User: I have a nanobody design against a DUF1398 family protein from Enterobacteriaceae.

Target sequence: MEFNEMIHGLFQQVRSKSNFFRFLTDLKHNNVSYYIYFVATGNVKIVTKADTYISMKSHRGLIKINAHASSGLAQIAAKRHFTGITEFDQYCQELARAGVFKWVVDIEDETRHYWSKDNTLLHTENFIKPT

Starting nanobody: EVQLLESGGGLVQPGGSLRLSCAASGRTSSIKAIGWFRQAPGKGREFVATIILIFNLAYYGDSVKGRFTISRDNSKNTAYLQMNSLRAEDTAVYYCAAIVRLNVEIDDEEEYDYWGQGTQVTVSS

This is the structural model for those sequences.
């Protein structure tokens, strides 16, 4: 199971939504607590319930995070992507303009939390479960 | 102590395929991830792919994403790198490597505790 495909698949392909929930189930069985996507770099950190981690560097080009964070713009960026208007690369660009430094997927709660660089929570969303 | 042995290298035409194997022996129960790195002549070592055994999760370098597939056999002692749509720039010595620790950056070669001797892959028309 490919991590990059699973992250992108949730936002871009209906078939990938079923694979994404299967991916979350596998992570839960392996004691993963949450994972973090860092918007500026594309880096990922997977954290276990024991507070151990594995991290992965992206070699994607850097995206500058706006110093001014906006909850409204973060919500709009997520809504646009979630409803199919933007692809993943544009989603990341819009999140960066909104001042989103990272988003965190909570495995148990099946939620995504969007954070500014100074750790202000900008937006929270629940995953759309496949029908 | 972990020992790693690569096999499956060779000469192939552009657009062709190869499958590399990495057989692990010794204290294999300690292995958290098995990865592949490659080194072209005169270049530094480049991250190719890693399978994170404890999460059953594959991670790929950008230059090989969509063309290469990393997998393991159920015994967890052997990892495979399926290389498809090969290009001249894929020509390199391919090294298998293993991590036996947590709290690591999986694509950083300095995190890998054990290394194989390498197998040559040559893509030439």
């Amino acid at each position: 199971m490919e991590f990059n495909e699973m992250i992108h698949g949730l936002f871009q392909q209906v078939r990938s939504k079923s694979n994404f929930f299967r991916f979350l189930t596998d992570l839960k069985h392996n004691n993963v607590s949450y994972y973090i996507y860092f918007v500026a770099t594309g880096n990922v950190k997977i954290v276990t319930k024991a507070d151990t981690y594995i991290s992965m560097k992206s070699h994607r080009g850097l995206i500058k995070i706006n110093a001014h964070a906006s909850s409204g713009l973060a919500q709009i960026a997520a809504k646009r992507h979630f409803t199919g208007i933007t692809e993943f690369d544009q989603y990341c660009q819009e999140l960066a303009r909104a001042g989103v430094f990272k988003w965190v997927v909570d495995i148990e709660d099946e939620t995504r939390h969007y954070w500014s660089k100074d750790n202000t929570l900008l937006h929270t969303e629940n995953f759309i479960k496949p029908t | 102590e972990v020992q790693l042995l690569e096999s499956g290298g060779g000469l192939v035409q552009p657009g062709g395929s190869l499958r590399l194997s990495c057989a692990a022996s010794g204290r294999t129960s300690s292995i958290k991830a098995i990865g592949w790195f490659r080194q072209a002549p005169g270049k530094g070592r480049e991250f190719v792919a890693t399978i994170i055994l404890i999460f059953n999760l594959a991670y790929y370098g950008d230059s090989v994403k969509g063309r290469f597939t990393i997998s393991r056999d159920n015994s967890k002692n052997t990892a495979y790198l399926q290389m498809n749509s090969l290009r001249a720039e894929d020509t390199a010595v391919y090294y298998c490597a293993a991590i036996v620790r947590l709290n690591v950056e999986i694509d950083d070669e300095e995190e890998y505790d054990y290394w194989g001797q390498g197998t040559q892959v040559t893509v030439s028309s």

How does it sit on the target?

Reply: All structures and binding outcomes here are computed, not measured. Numbering runs sequentially along each chain, without an antibody scheme.

The nanobody's CDR3 lies along the target strand from Thr52 to Met56, making backbone hydrogen bonds with target Tyr53 and Ser55. CDR2 pairs with the backbone at target Met1 and Phe3, and its side chains cover a largely hydrophobic surface that includes target Phe23, Val32, Ile46 and Ile54. Each edit is made on the parent sequence, meaning the best design so far, and compared with it.

User: What happens with phenylalanine in place of Tyr59? This CDR2 tyrosine touches target Asn4 and Met56 and hydrogen-bonds to the backbone of target Lys57.

Reply: The design ranks lower, with no reliable pose. Phenylalanine keeps the ring but lacks the hydroxyl, so the lost hydrogen bond is a likely cause.

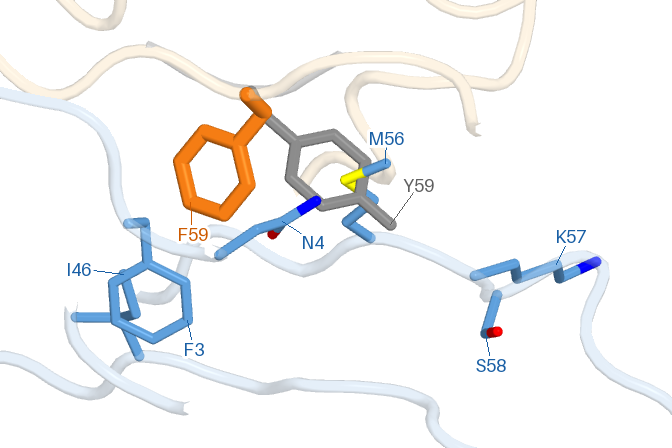
Phenylalanine in place of Tyr59 near target Asn4, Met56 and Lys57, with the old side chain gray, the new one orange and target residues blue. In every panel, a dashed line is a polar contact in that particular model; the text counts only contacts that most of the models share.

User: And tyrosine in place of Leu57, which rests against target Phe3 and Phe23?

Reply: That ranks far lower, and the binder cannot be placed with confidence. A larger ring with a polar tip may fit poorly between those phenylalanines.

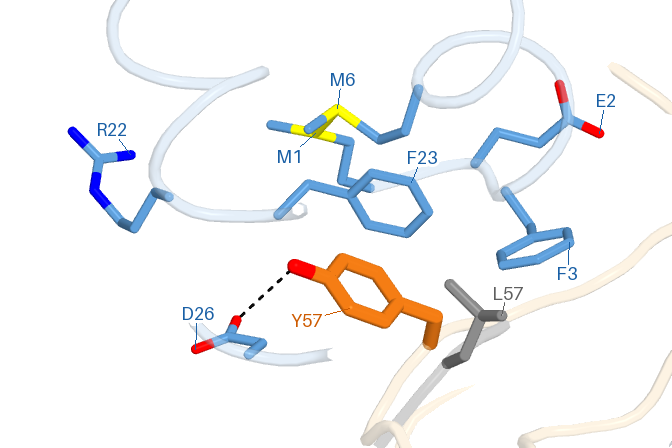
Tyrosine in place of Leu57, near target Phe3 and Phe23.

User: Ile52 in CDR2 touches target Ile54. What about leucine there?

Reply: It ranks lower and yields no dependable pose. The two side chains are the same size, so the position of the branch may matter, for packing or for loop shape.

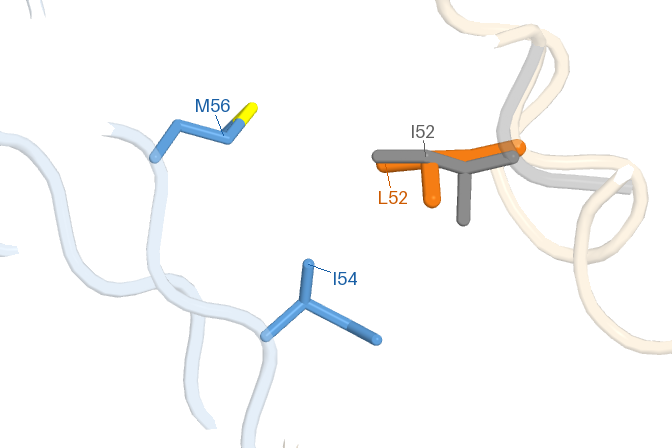
Leucine in place of Ile52, beside target Ile54 and Met56.

User: How about leucine in place of Phe55, whose ring meets target Asn30, Val32, Ile46, Thr48 and Ile54?

Reply: This design ranks lower. Leucine reaches only target Ile46, and binder Leu57 loses target Phe23 while picking up Met56. The smaller side chain probably underfills this broad patch.

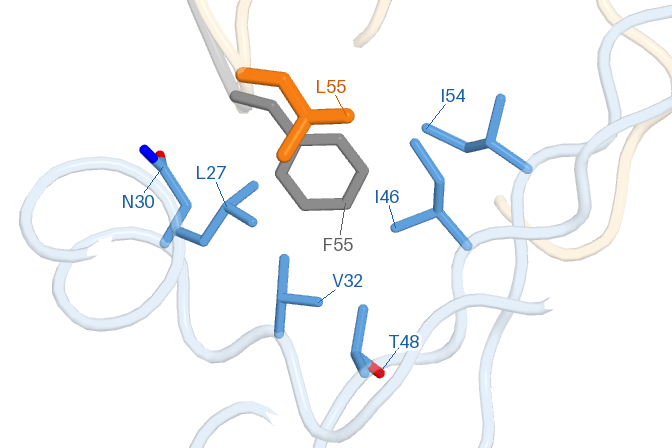
Leucine in place of Phe55, among target Asn30, Val32, Ile46, Thr48 and Ile54.

User: In CDR3, Leu102 lies against target Thr52 and Ile54. What does phenylalanine do in its place?

Reply: The design ranks higher and becomes the parent sequence. Phe102 touches the same residues, perhaps covering them more fully with its flat ring. Binder Phe55 also gains contact with target Leu27.

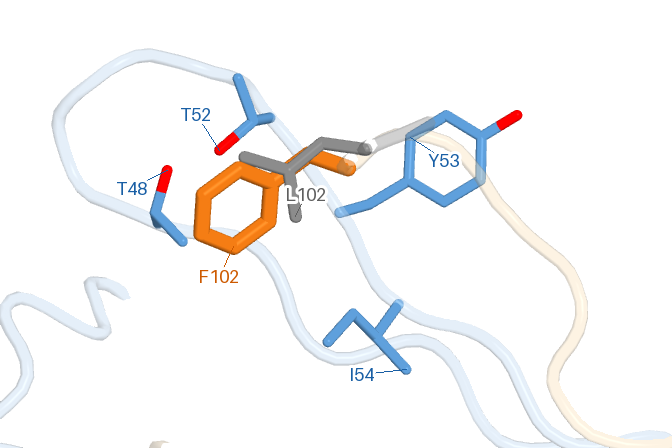
Phenylalanine in place of Leu102, near target Thr52 and Ile54.

User: What about asparagine in place of Asp107, which touches target Lys57 and hydrogen-bonds to its backbone?

Reply: It ranks higher, so the parent sequence now carries both Phe102 and Asn107. The contacts are unchanged and do not explain the gain. One possibility is that a neutral amide is easier to bury than a charged carboxylate.

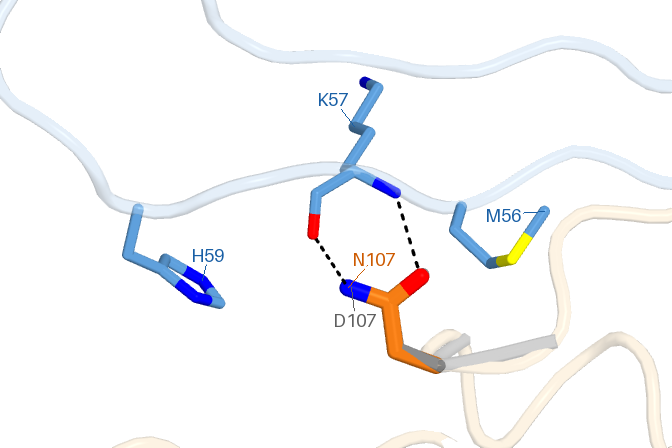
Asparagine in place of Asp107, beside target Lys57.

User: Take leucine in place of Asn56 with tryptophan in place of Leu57. Asn56 grazes target Met1, while Leu57 contacts target Met1, Phe3 and Phe23.

Reply: Together they rank far lower. Leu56 finds no lasting contact, while Trp57 touches target Phe3, Phe23 and Leu27. Binder Ala58 loses its backbone bond to target Met1, and binder Phe55 loses target Ile54. The bulky ring may displace CDR2, though the edits cannot be judged separately.

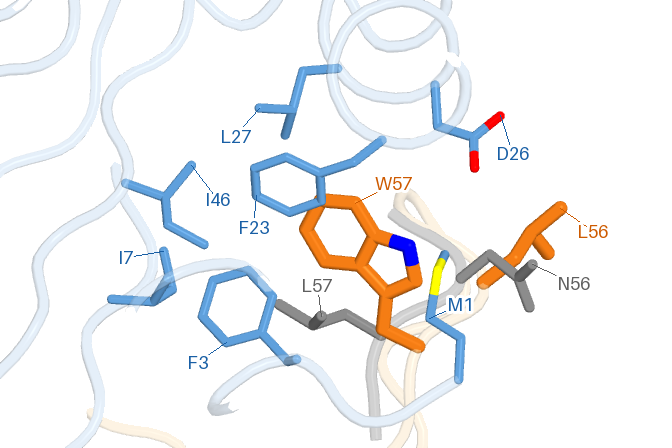
Tryptophan in place of Leu57 and leucine in place of Asn56, near target Met1, Phe3, Phe23 and Leu27.

User: What of lysine in place of Ile52 with alanine in place of Val104? Ile52 now touches target Ile54 and Met56, and Val104 hydrogen-bonds through its backbone to target Ser55.

Reply: The pair ranks far lower, without a trustworthy pose. Lysine brings a charge to a hydrophobic contact, and alanine favors an extended strand less than valine does. Either could be responsible.

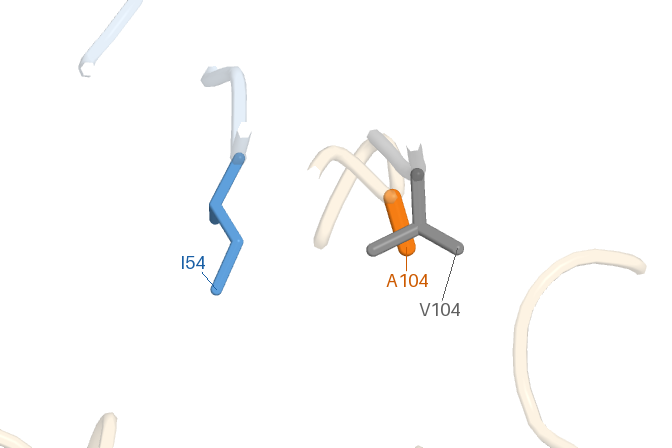
Alanine in place of Val104 near target Ile54, with the variant overlaid on the earlier design's pose.

User: How does asparagine fare in place of Phe102, which covers target Thr52 and Ile54?

Reply: It ranks lower. Asn102 keeps only target Thr52, and CDR2 loses its contacts with target Asn30. A small polar group probably leaves target Ile54 less well covered.

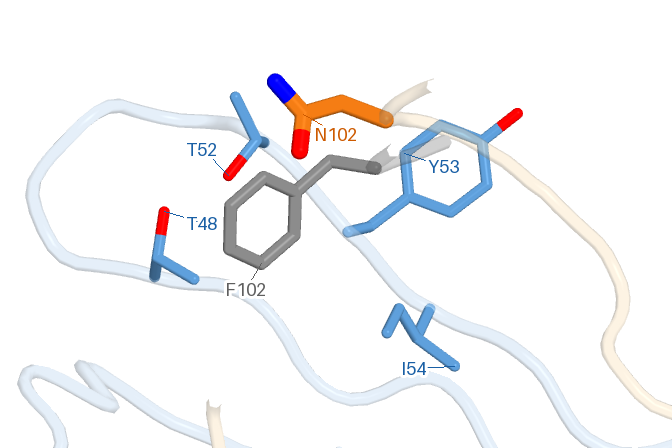
Asparagine in place of Phe102, near target Thr52 and Ile54.

User: And isoleucine in place of Asn103? The asparagine rests on target Tyr53 and bonds to its backbone through both main chain and side chain.

Reply: The result ranks far lower, and no convincing pose emerges. Isoleucine cannot make the side-chain hydrogen bond, and its branched shape may disturb the strand pairing.

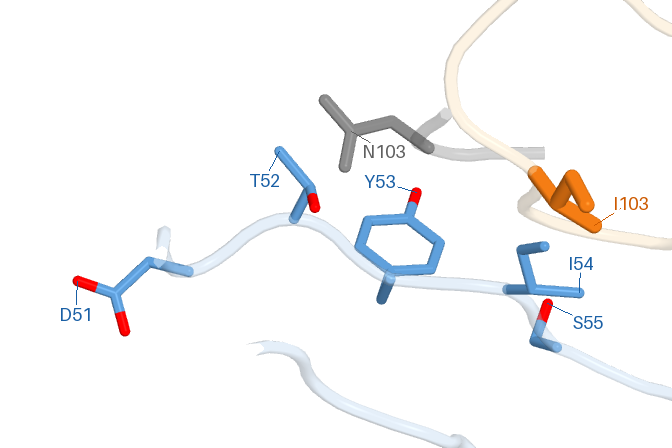
Isoleucine in place of Asn103 near target Tyr53, with the variant overlaid on the earlier design's pose.

User: Consider glycine in place of binder Ile54 with methionine in place of Phe55. The isoleucine touches the target's own Ile54 and makes a backbone hydrogen bond to target Asn30. Phe55 contacts target Leu27, Asn30, Val32, Ile46 and Ile54.

Reply: That combination ranks lower. Gly54 only brushes target Asn30, and Met55 keeps target Asn30, Val32 and Ile46 but misses Leu27 and Ile54. Reduced hydrophobic coverage or a floppier loop could explain it, with neither edit singled out.

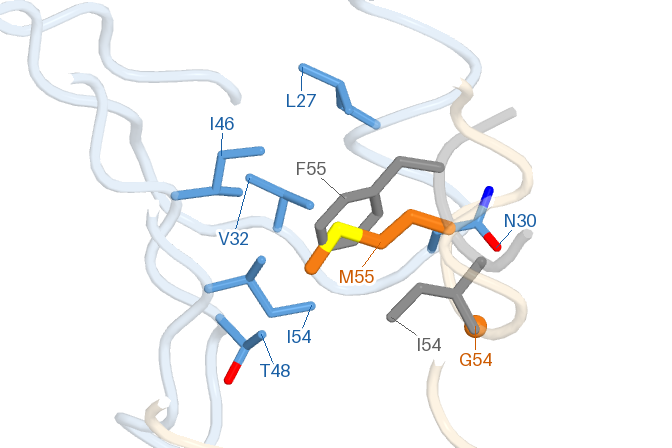
Methionine in place of Phe55 and glycine in place of binder Ile54, near target Leu27, Asn30, Val32, Ile46 and Ile54.

User: What about glutamine in place of Asn103, the residue bonded to the backbone of target Tyr53?

Reply: Glutamine ranks lower. It touches target Thr52 and Tyr53 and keeps the main-chain pairing, but the side-chain hydrogen bond disappears, as do CDR2's contacts with target Leu27 and Asn30. The extra carbon probably carries the amide out of position.

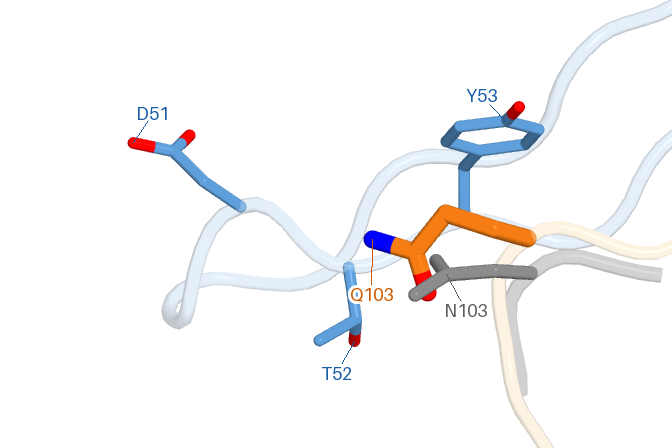
Glutamine in place of Asn103, beside target Thr52 and Tyr53.

User: Suppose leucine goes in place of both Phe55, on the patch around target Ile46, and Asn103, against target Tyr53?

Reply: This ranks far lower, and the pose is uncertain. Leucine at 55 already ranks lower alone in the starting design, and losing the amide at 103 plausibly adds to the cost.

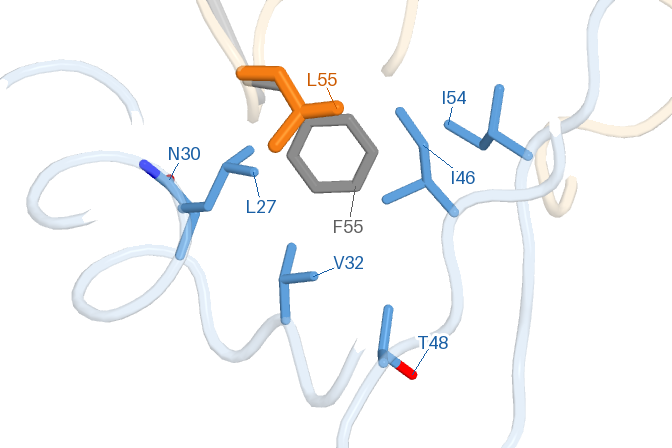
Leucine in place of Phe55 near target Val32, Ile46 and Ile54, with the variant overlaid on the earlier design's pose.

User: How does serine do in place of Asn103, with its packing and hydrogen bonds at target Tyr53?

Reply: The design ranks far lower. Yet serine keeps the packing and both kinds of hydrogen bond, so the contacts do not account for the drop. Asparagine's particular size and geometry may matter beyond simply making a bond.

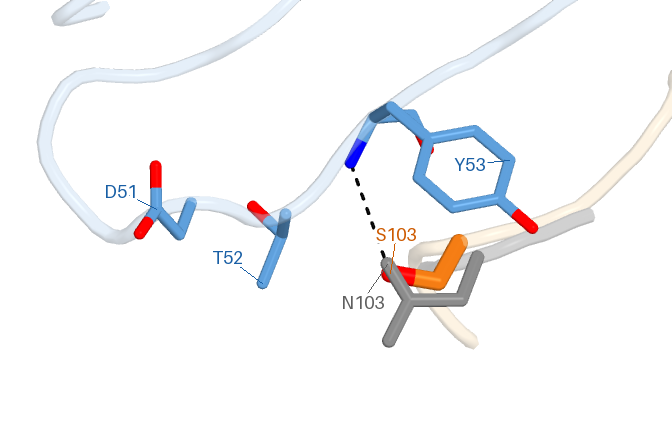
Serine in place of Asn103, beside target Tyr53.

User: Ala58 pairs through its backbone with target Met1 and Phe3. What does glutamine do in its place?

Reply: It ranks about the same, so the parent sequence stays. Gln58 keeps the pairing, touches target Met1 and bonds to the backbone of target Glu2, while binder Tyr59 loses target Phe3. The position seems to work mainly through its backbone.

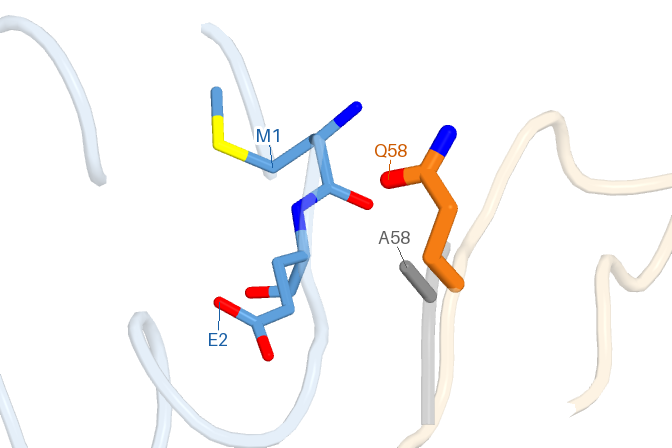
Glutamine in place of Ala58, near target Met1 and Glu2.

User: What about tryptophan in place of Phe55 with asparagine in place of Ala58? Phe55 spans target Leu27, Asn30, Val32, Ile46 and Ile54, and Ala58 pairs with target Met1 and Phe3.

Reply: The design ranks higher, and both edits enter the parent sequence. Trp55 keeps the old contacts, adds target Thr48 and hydrogen-bonds to the backbone of target Asn30. Asn58 preserves the pairing, while binder Ile54 loses its contacts with target Asn30 and Ile54. A broader ring with a hydrogen-bond donor plausibly suits this patch, but neither edit can be credited alone.

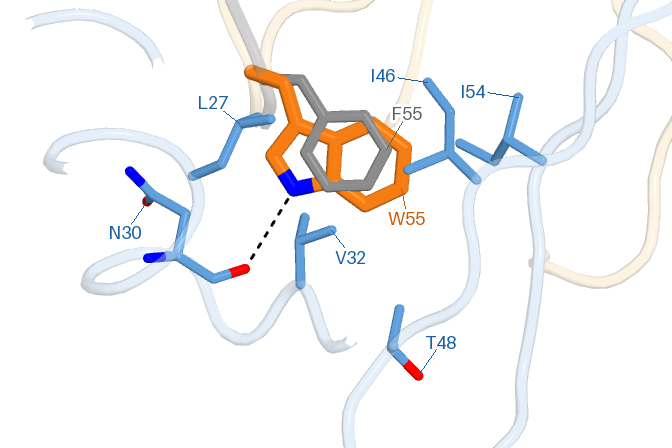
Tryptophan in place of Phe55, among target Leu27, Asn30, Val32, Ile46, Thr48 and Ile54.

User: And threonine in place of Phe102, which now touches target Thr48, Thr52 and Ile54?

Reply: Threonine ranks lower. It reaches only target Thr52, although binder Ile106 gains contact with target Ile54. Like asparagine, it seems too small and polar to replace the ring.

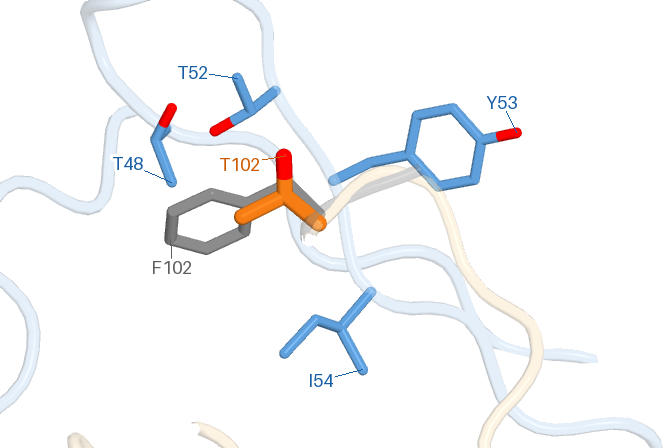
Threonine in place of Phe102, near target Thr48, Thr52 and Ile54.

User: Which design is best overall, and what does this target want?

Reply: The best carries Trp55, Asn58, Phe102 and Asn107. It ranks far higher than the starting design, and its interface is predicted with confidence.

Final nanobody: EVQLLESGGGLVQPGGSLRLSCAASGRTSSIKAIGWFRQAPGKGREFVATIILIWNLNYYGDSVKGRFTISRDNSKNTAYLQMNSLRAEDTAVYYCAAIVRFNVEINDEEEYDYWGQGTQVTVSS

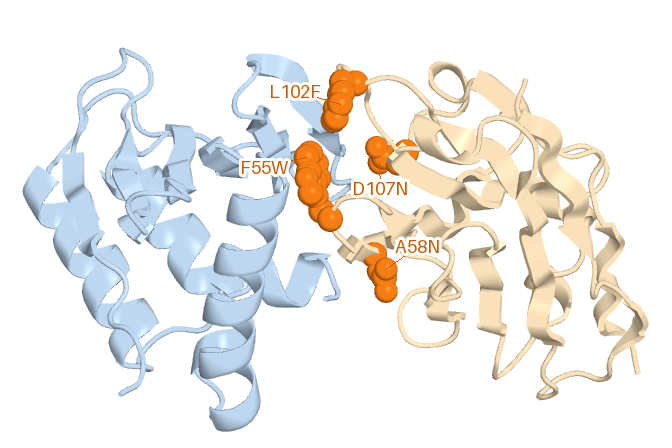
The final complex, with the target pale blue, the binder pale orange and side chains that differ from the start as orange spheres.

The predictions favor a binder held by backbone pairing in both loops: CDR2 with target Met1 and Phe3, and CDR3 with target Tyr53 and Ser55. They favor large aromatic side chains at binder position 55, over the patch around target Val32 and Ile46, and at 102, over target Thr52 and Ile54.

Other binder positions appear to need a precise fit: isoleucine at 52, leucine at 57 against target Phe3 and Phe23, and asparagine at 103 beside target Tyr53. Near target Lys57, the predictions prefer tyrosine with its hydroxyl at 59 and asparagine over aspartate at 107. Position 58 looks more tolerant. They argue against smaller side chains at 55, small polar ones at 102 and bulky rings at 57, and against replacing Asn103, even with another polar residue.